User: A histidine that relays phosphate marks this site on LuxU, a Vibrio phosphorelay protein. The binder is a nanobody, and both chains are numbered sequentially.

Target: MELINKNKIAHLAQEIGEENVPILLDIFLSELSAYTQKLADQNLPDKIEYLKDISHALKSSAASFGADKLCAKAVDIDSKGKANCIFDEAEEVAAMRALIEETHRCYCHLMD

Starting nanobody: EVQLVESGGGLVQAGGSLRLSCVASGIIDGADWMAWYRQPPGNERDWVATISRARTVYADSVKGRFTVSRDNAKNTLYLQMNSLEPEDTATYYCWDFAGRIWGQGTLVTVSS

Backbone model:
């Protein structure tokens, strides 16, 4: 499973126009940054609920941009949330933060 | 299965306004990213705007005149089009990133 699947980015370019991909990718990267900032915020009152919320959103956005590892993690968390599984908050938040940060870095490098 | 139905198109004079709707039927799972496109007669489909969790982004040609909004309770995406120009004449489509699907389109004709 790839961190970034360039074939999915190419497919997106065919669907929406190549010139629009950088615009939409910039929005996606902004969302990733906001997610990691919120997950790191010690004042966030319910990190598990926030983690479930962003995982639900990431299922489609990460898939569309070819972030396959992030998508797989989001699907896992979303499925567990719908099944009312108990989460190890510290472990799951740390794992998602690390994956989002790695994914963000990789896209920034590709855009340069 | 998600289906998208656009409505609200019609004939309007230059300077006028229209509000388009895009109703998503079925389960709205992961529909945080949606877009409006338009296809002028005899031309390719052009991007108009994208709404995501973080923000809404517009093509330069419609910025300041068009506004995207949505009502999640009604599973509906809106496009408010003001100060319409003959160049805005097109079939308008909505696009759902999660389902990778287009609606059937609604025709907007702006007469001079």
């Amino acid at each position: 499973m790839e961190l970034i699947n360039k074939n999915k980015i190419a497919h997106l370019a065919q669907e929406i126009g190549e010139e629009n991909v950088p615009i939409l990718l910039d929005i996606f990267l902004s969302e990733l940054s906001a997610y990691t900032q919120k997950l790191a915020d010690q004042n966030l009152p319910d990190k598990i609920e926030y983690l479930k919320d962003i995982s639900h959103a990431l299922k489609s956005s990460a898939a569309s941009f070819g972030a396959d590892k992030l998508c797989a993690k989001a699907v896992d968390i979303d499925s567990k949330g719908k099944a009312n599984c108990i989460f190890d908050e510290a472990e799951e938040v740390a794992a998602m933060r690390a994956l989002i940060e790695e994914t963000h870095r990789c896209y920034c490098h590709l855009m340069d | 299965e998600v289906q998208l139905v656009e409505s609200g198109g019609g004939l309007v004079q230059a300077g006028g306004s229209l509000r388009l709707s895009c109703v998503a039927s079925g389960i709205i799972d992961g529909a945080d990213w949606m877009a409006w496109y338009r296809q002028p007669p005899g031309n390719e489909r052009d991007w108009v705007a994208t709404i995501s969790r973080a923000r809404t982004v517009y093509a330069d040609s419609v910025k300041g005149r068009f506004t995207v909004s949505r009502d999640n309770a009604k599973n509906t995406l809106y496009l408010q089009m003001n100060s319409l120009e003959p160049e805005d004449t097109a079939t308008y489509y909505c696009w759902d990133f999660a389902g990778r699907i287009w609606g059937q389109g609604t025709l907007v004709t702006v007469s001079s």

How are changes assessed?

Model: Each design is compared with the incumbent, the best so far. Every structure and every verdict on binding is computed, not measured.

User: In CDR3, Trp95 touches target Glu15, and Phe97 target Leu24. Do tyrosine in place of Trp95 and glycine in place of Phe97 disrupt association?

Model: Yes, association is predicted to suffer. Tyr95 hydrogen-bonds to Glu15 and Gly97's backbone to target Ser64, but binder Trp33 loses several contacts. Reduced bulk may be responsible, though neither change is isolated.

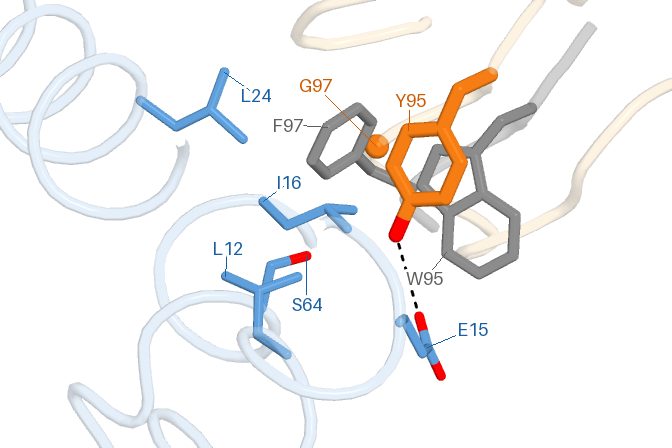
Tyr95 and Gly97 near target Glu15, Ile16 and Ser64, with old side chains gray, new ones orange and target residues blue. In every panel, a dashed line is a polar contact in that particular model; the text goes by what most predictions agree on, which may be fewer bonds.

User: Thr50 in CDR2 rests on target Leu24. What is the net effect of serine in its place?

Model: A predicted net loss. Serine only grazes target Ile27, so threonine's methyl probably helps fill this hydrophobic patch.

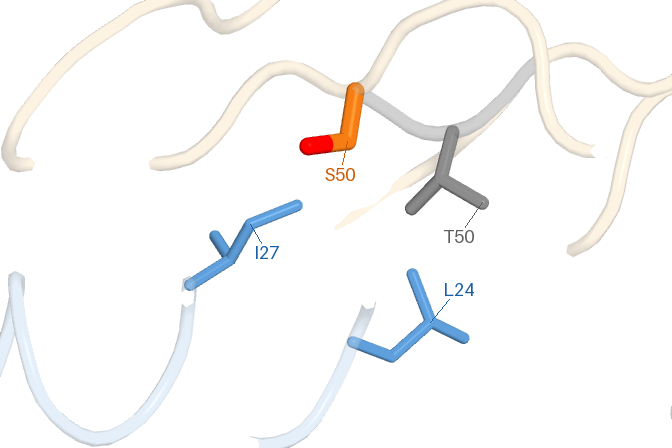
Serine in place of Thr50, with target Leu24 and Ile27.

User: Asp32 in CDR1 touches target Ala57, while Arg100 in CDR3 bonds to target His11 and Glu15. Predict the consequence of methionine in place of Asp32 with phenylalanine in place of Arg100.

Model: Probably no change in engagement, so neither is kept. Met32 still touches Ala57, and Phe100 lies against target His11, Leu12, Glu15 and Ser64, perhaps offsetting the lost salt bridge.

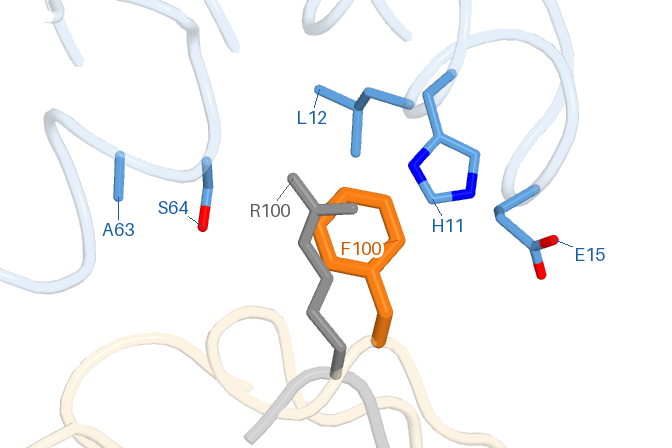
Phenylalanine in place of Arg100, with target His11, Leu12, Glu15 and Ser64.

User: Trp33 in CDR1 covers target Ile27, Phe28, Ser61 and Phe65 and hydrogen-bonds to Glu31. Arg55 in CDR2 pairs with target Asp26. Does binding survive phenylalanine in place of Trp33 with tryptophan in place of Arg55?

Model: No, predicted binding weakens greatly. The complex cannot be modelled reliably, so contacts cannot show which change is to blame.

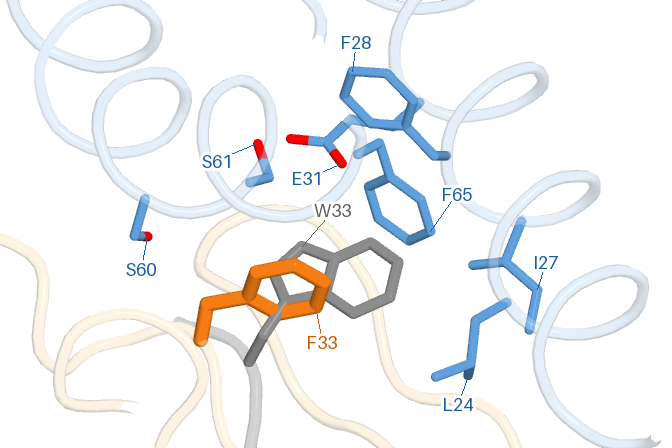
Phenylalanine in place of Trp33, with target Ile27, Phe28, Glu31 and Phe65.

User: Does phenylalanine in place of Asp32, beside target Ala57, disrupt association?

Model: No, predicted association is essentially unaffected, and the incumbent stays. The ring also reaches target His56, apparently to little benefit.

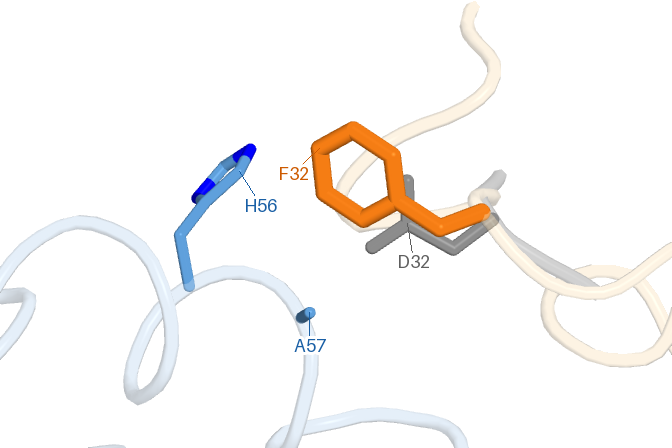
Phenylalanine in place of Asp32, with target His56 and Ala57.

User: Ser52 in CDR2 hydrogen-bonds to target Glu31, and Ala98 in CDR3 brushes target Ser60. What is the net effect of alanine in place of Ser52 and valine in place of Ala98?

Model: No net effect is predicted, and both are dropped. The new side chains hardly reach the target. Binder positions 52 and 33 both lose their hydrogen bonds to Glu31, suggesting these are dispensable.

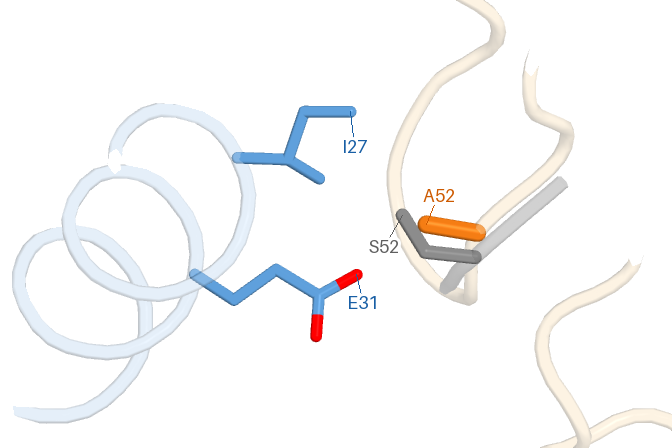
Alanine in place of Ser52, with target Ile27 and Glu31.

User: Predict the consequence of glutamine in place of Trp33, which spans the target from Ile27 to Phe65.

Model: Probably weaker engagement. Glutamine retains only Ile27, and a flexible polar chain seems a poor substitute for a broad ring on this largely nonpolar surface.

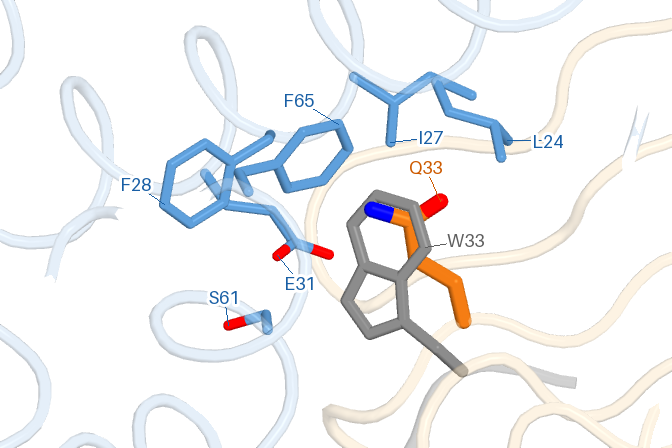
Glutamine in place of Trp33, with target Ile27, Phe28, Glu31 and Phe65.

User: Does binding survive leucine in place of Phe97, which leans on target Leu24?

Model: Yes, and it is predicted to improve, making this the incumbent. Leu97 settles against target Ser64 and Phe65, while binder Trp95 takes over Leu24. The smaller hydrophobic group may let both fit better.

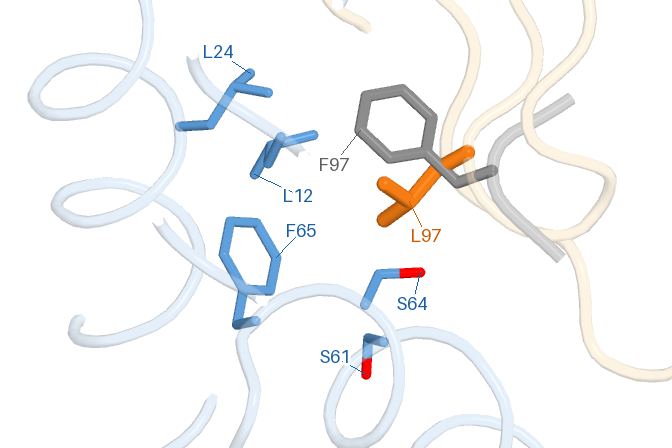
Leucine in place of Phe97, with target Leu24, Ser64 and Phe65.

User: Does leucine in place of Arg55, the salt-bridge partner of target Asp26, disrupt association?

Model: No, association is promoted in the prediction, and leucine is carried forward. It lies against target Ser30 and Glu31, and the binder's framework gains contacts with target Asn20 and Ile27. Close packing may be worth more here than the charge pair.

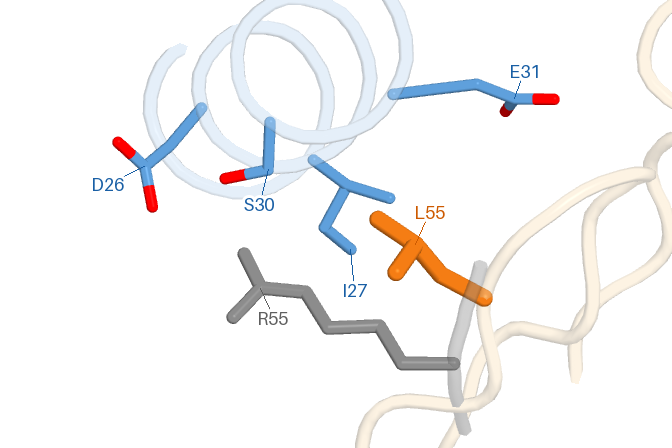
Leucine in place of Arg55, with target Asp26, Ser30 and Glu31.

User: What is the net effect of glycine in place of Leu55, now against target Ser30 and Glu31?

Model: A net loss in computed binding. Glycine makes no lasting contact, which suggests leucine contributes through its own packing, beyond removing arginine.

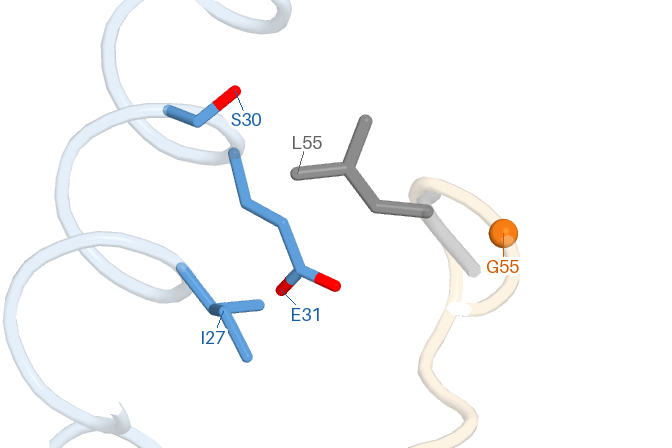
Glycine in place of Leu55, with target Ser30 and Glu31.

User: Ala31 in CDR1 has no steady partner on the target. Predict the consequence of serine in its place.

Model: Probably no change in engagement, so alanine stays. Serine finds no steady partner either, leaving its hydroxyl little to offer.

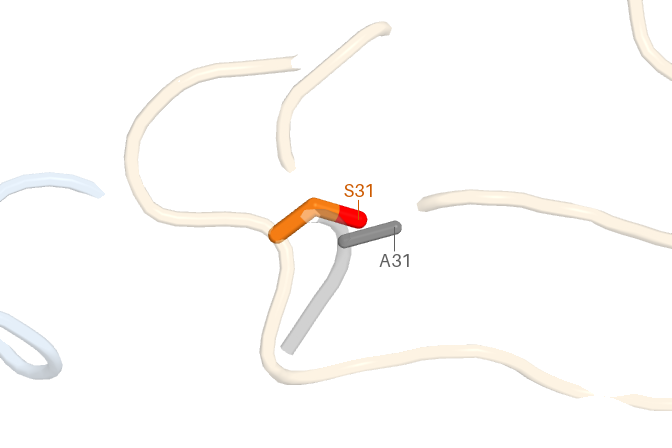
Serine in place of Ala31, with no target residue near enough to draw.

User: Does binding survive serine in place of Ala98, which skims target Ser60 and Ser64?

Model: Yes, predicted binding is intact but no better, so the incumbent stands. Serine only skims Ser60 and is probably too short to matter.

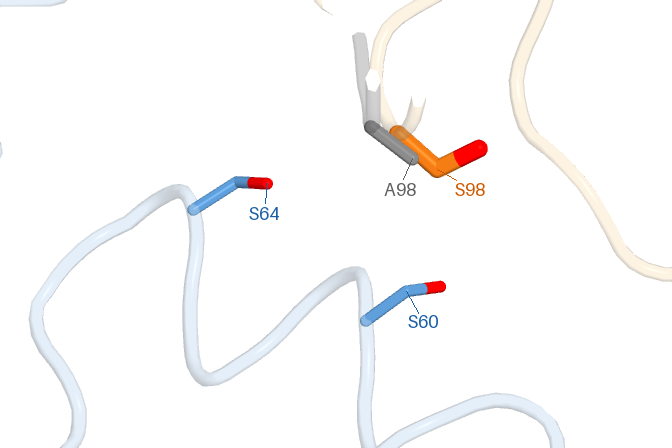
Serine in place of Ala98, with target Ser60 and Ser64.

User: Arg53 in CDR2 touches target Tyr35 and Ala57 and forms a salt bridge with target Asp53. Ala98 remains barely in contact. Do phenylalanine in place of Arg53 and lysine in place of Ala98 disrupt association?

Model: No, predicted association is promoted, and both join the incumbent. Phe53 keeps the backbone hydrogen bond to target Glu31 and nestles among target Tyr35, Asp53, Ile54 and Ala57. Lys98 rests on target Ser60. Added packing is a plausible reason, but the credit cannot be divided.

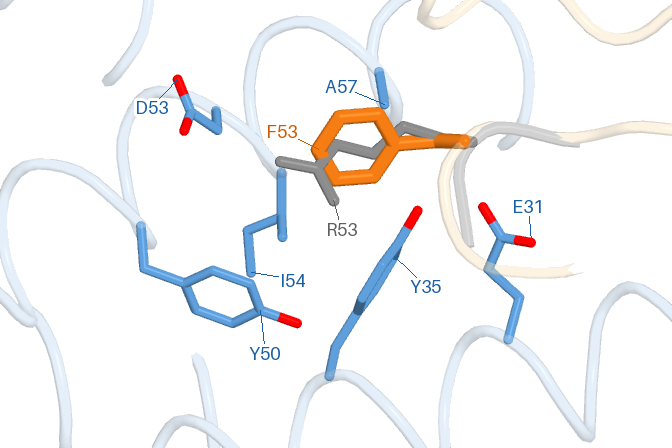
Phenylalanine in place of Arg53, with target Tyr35, Asp53, Ile54 and Ala57.

User: Trp33 now contacts target Leu24, Ile27, Phe28, Glu31, Ser61 and Phe65. What is the net effect of leucine in its place?

Model: A predicted net loss. Leucine reaches only Leu24, so hydrophobicity without the indole's breadth appears insufficient.

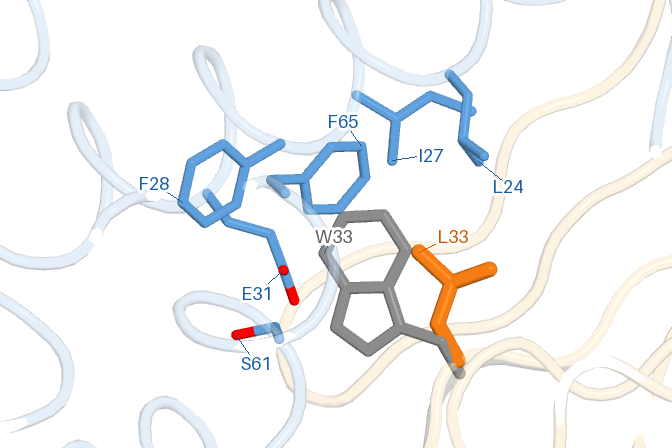
Leucine in place of Trp33, with target Leu24, Ile27, Phe28 and Phe65.

User: Predict the consequence of tyrosine in place of Arg100, which forms a salt bridge with target Glu15.

Model: Probably stronger engagement, and this becomes the incumbent. Tyr100 lies on target His11, Leu12 and Glu15 and hydrogen-bonds to the backbone of target Ser64. That bond may explain why tyrosine helps where phenylalanine did not, although phenylalanine came with another change and in an earlier design.

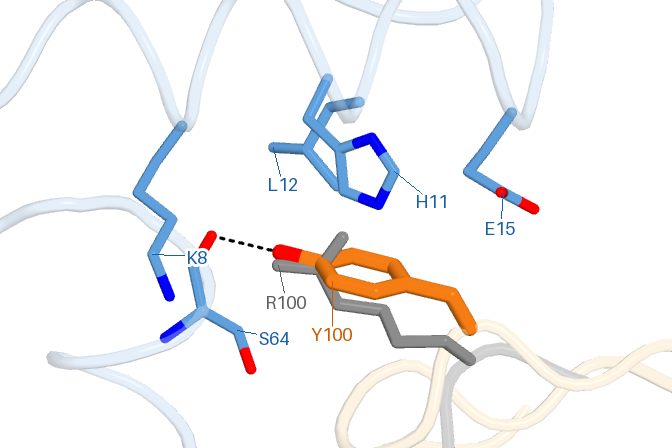
Tyrosine in place of Arg100, with target His11, Leu12, Glu15 and Ser64.

User: Leu97 sits on target Ser64 and Phe65, and Tyr100 bridges target His11 and Ser64. Does binding survive arginine in place of Leu97 with aspartate in place of Tyr100?

Model: No, it is predicted to weaken. Arg97 adds hydrogen bonds to target Ser60 and Ser64, and Asp100 bonds to His11, but the ring is gone and a negative charge sits near target Glu15. Repulsion or the cost of burying arginine could each contribute.

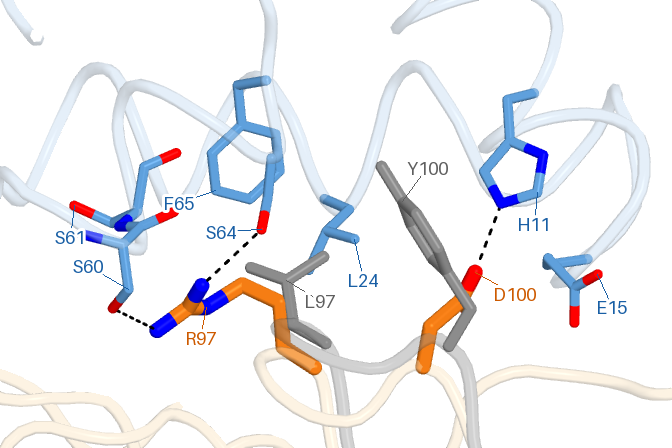
Arg97 and Asp100, with target His11, Glu15, Ser60, Ser64 and Phe65.

User: Which design is best overall?

Model: The one carrying Phe53, Leu55, Leu97, Lys98 and Tyr100. Its predicted binding is far better than the starting nanobody's, and its interface is modelled with confidence.

Final nanobody: EVQLVESGGGLVQAGGSLRLSCVASGIIDGADWMAWYRQPPGNERDWVATISFALTVYADSVKGRFTVSRDNAKNTLYLQMNSLEPEDTATYYCWDLKGYIWGQGTLVTVSS

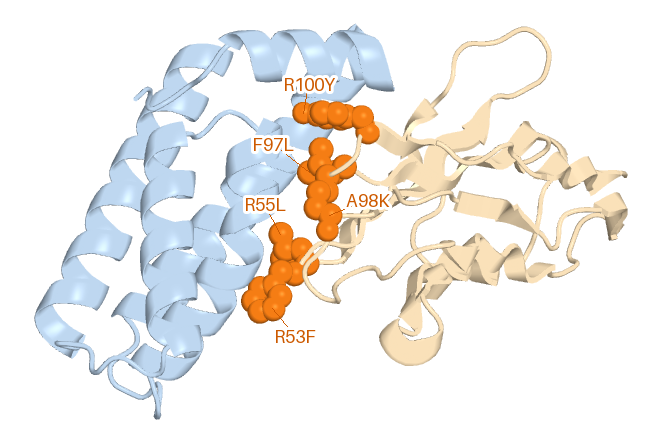
The final complex, with the target pale blue, the binder pale orange and side chains that differ from the start as orange spheres.

User: What does this target want from a binder?

Model: The predictions favor broad, well-fitted packing. Binder Trp33 is central, covering the target's Leu24, Ile27, Phe28 and Phe65. Around it they favor leucine at 97 against target Phe65, leucine at 55 against target Ser30 and Glu31, and tyrosine at 100, with its ring on target His11 and Leu12 and a hydrogen bond to the Ser64 backbone. Phe53 and Lys98 are supported only as a pair, and threonine is preferred to serine at 50. The changes tried at binder positions 31, 32 and 52 make little difference.

The predictions argue against shrinking Trp33 or stripping the side chain from 55. With less certainty, they also disfavor losing bulk at 95 and 97 together, or pairing arginine at 97 with an acid near target Glu15. The starting salt bridges to the target's Glu15, Asp26 and Asp53 need not be preserved, since each gives way to packing in a design predicted to bind better.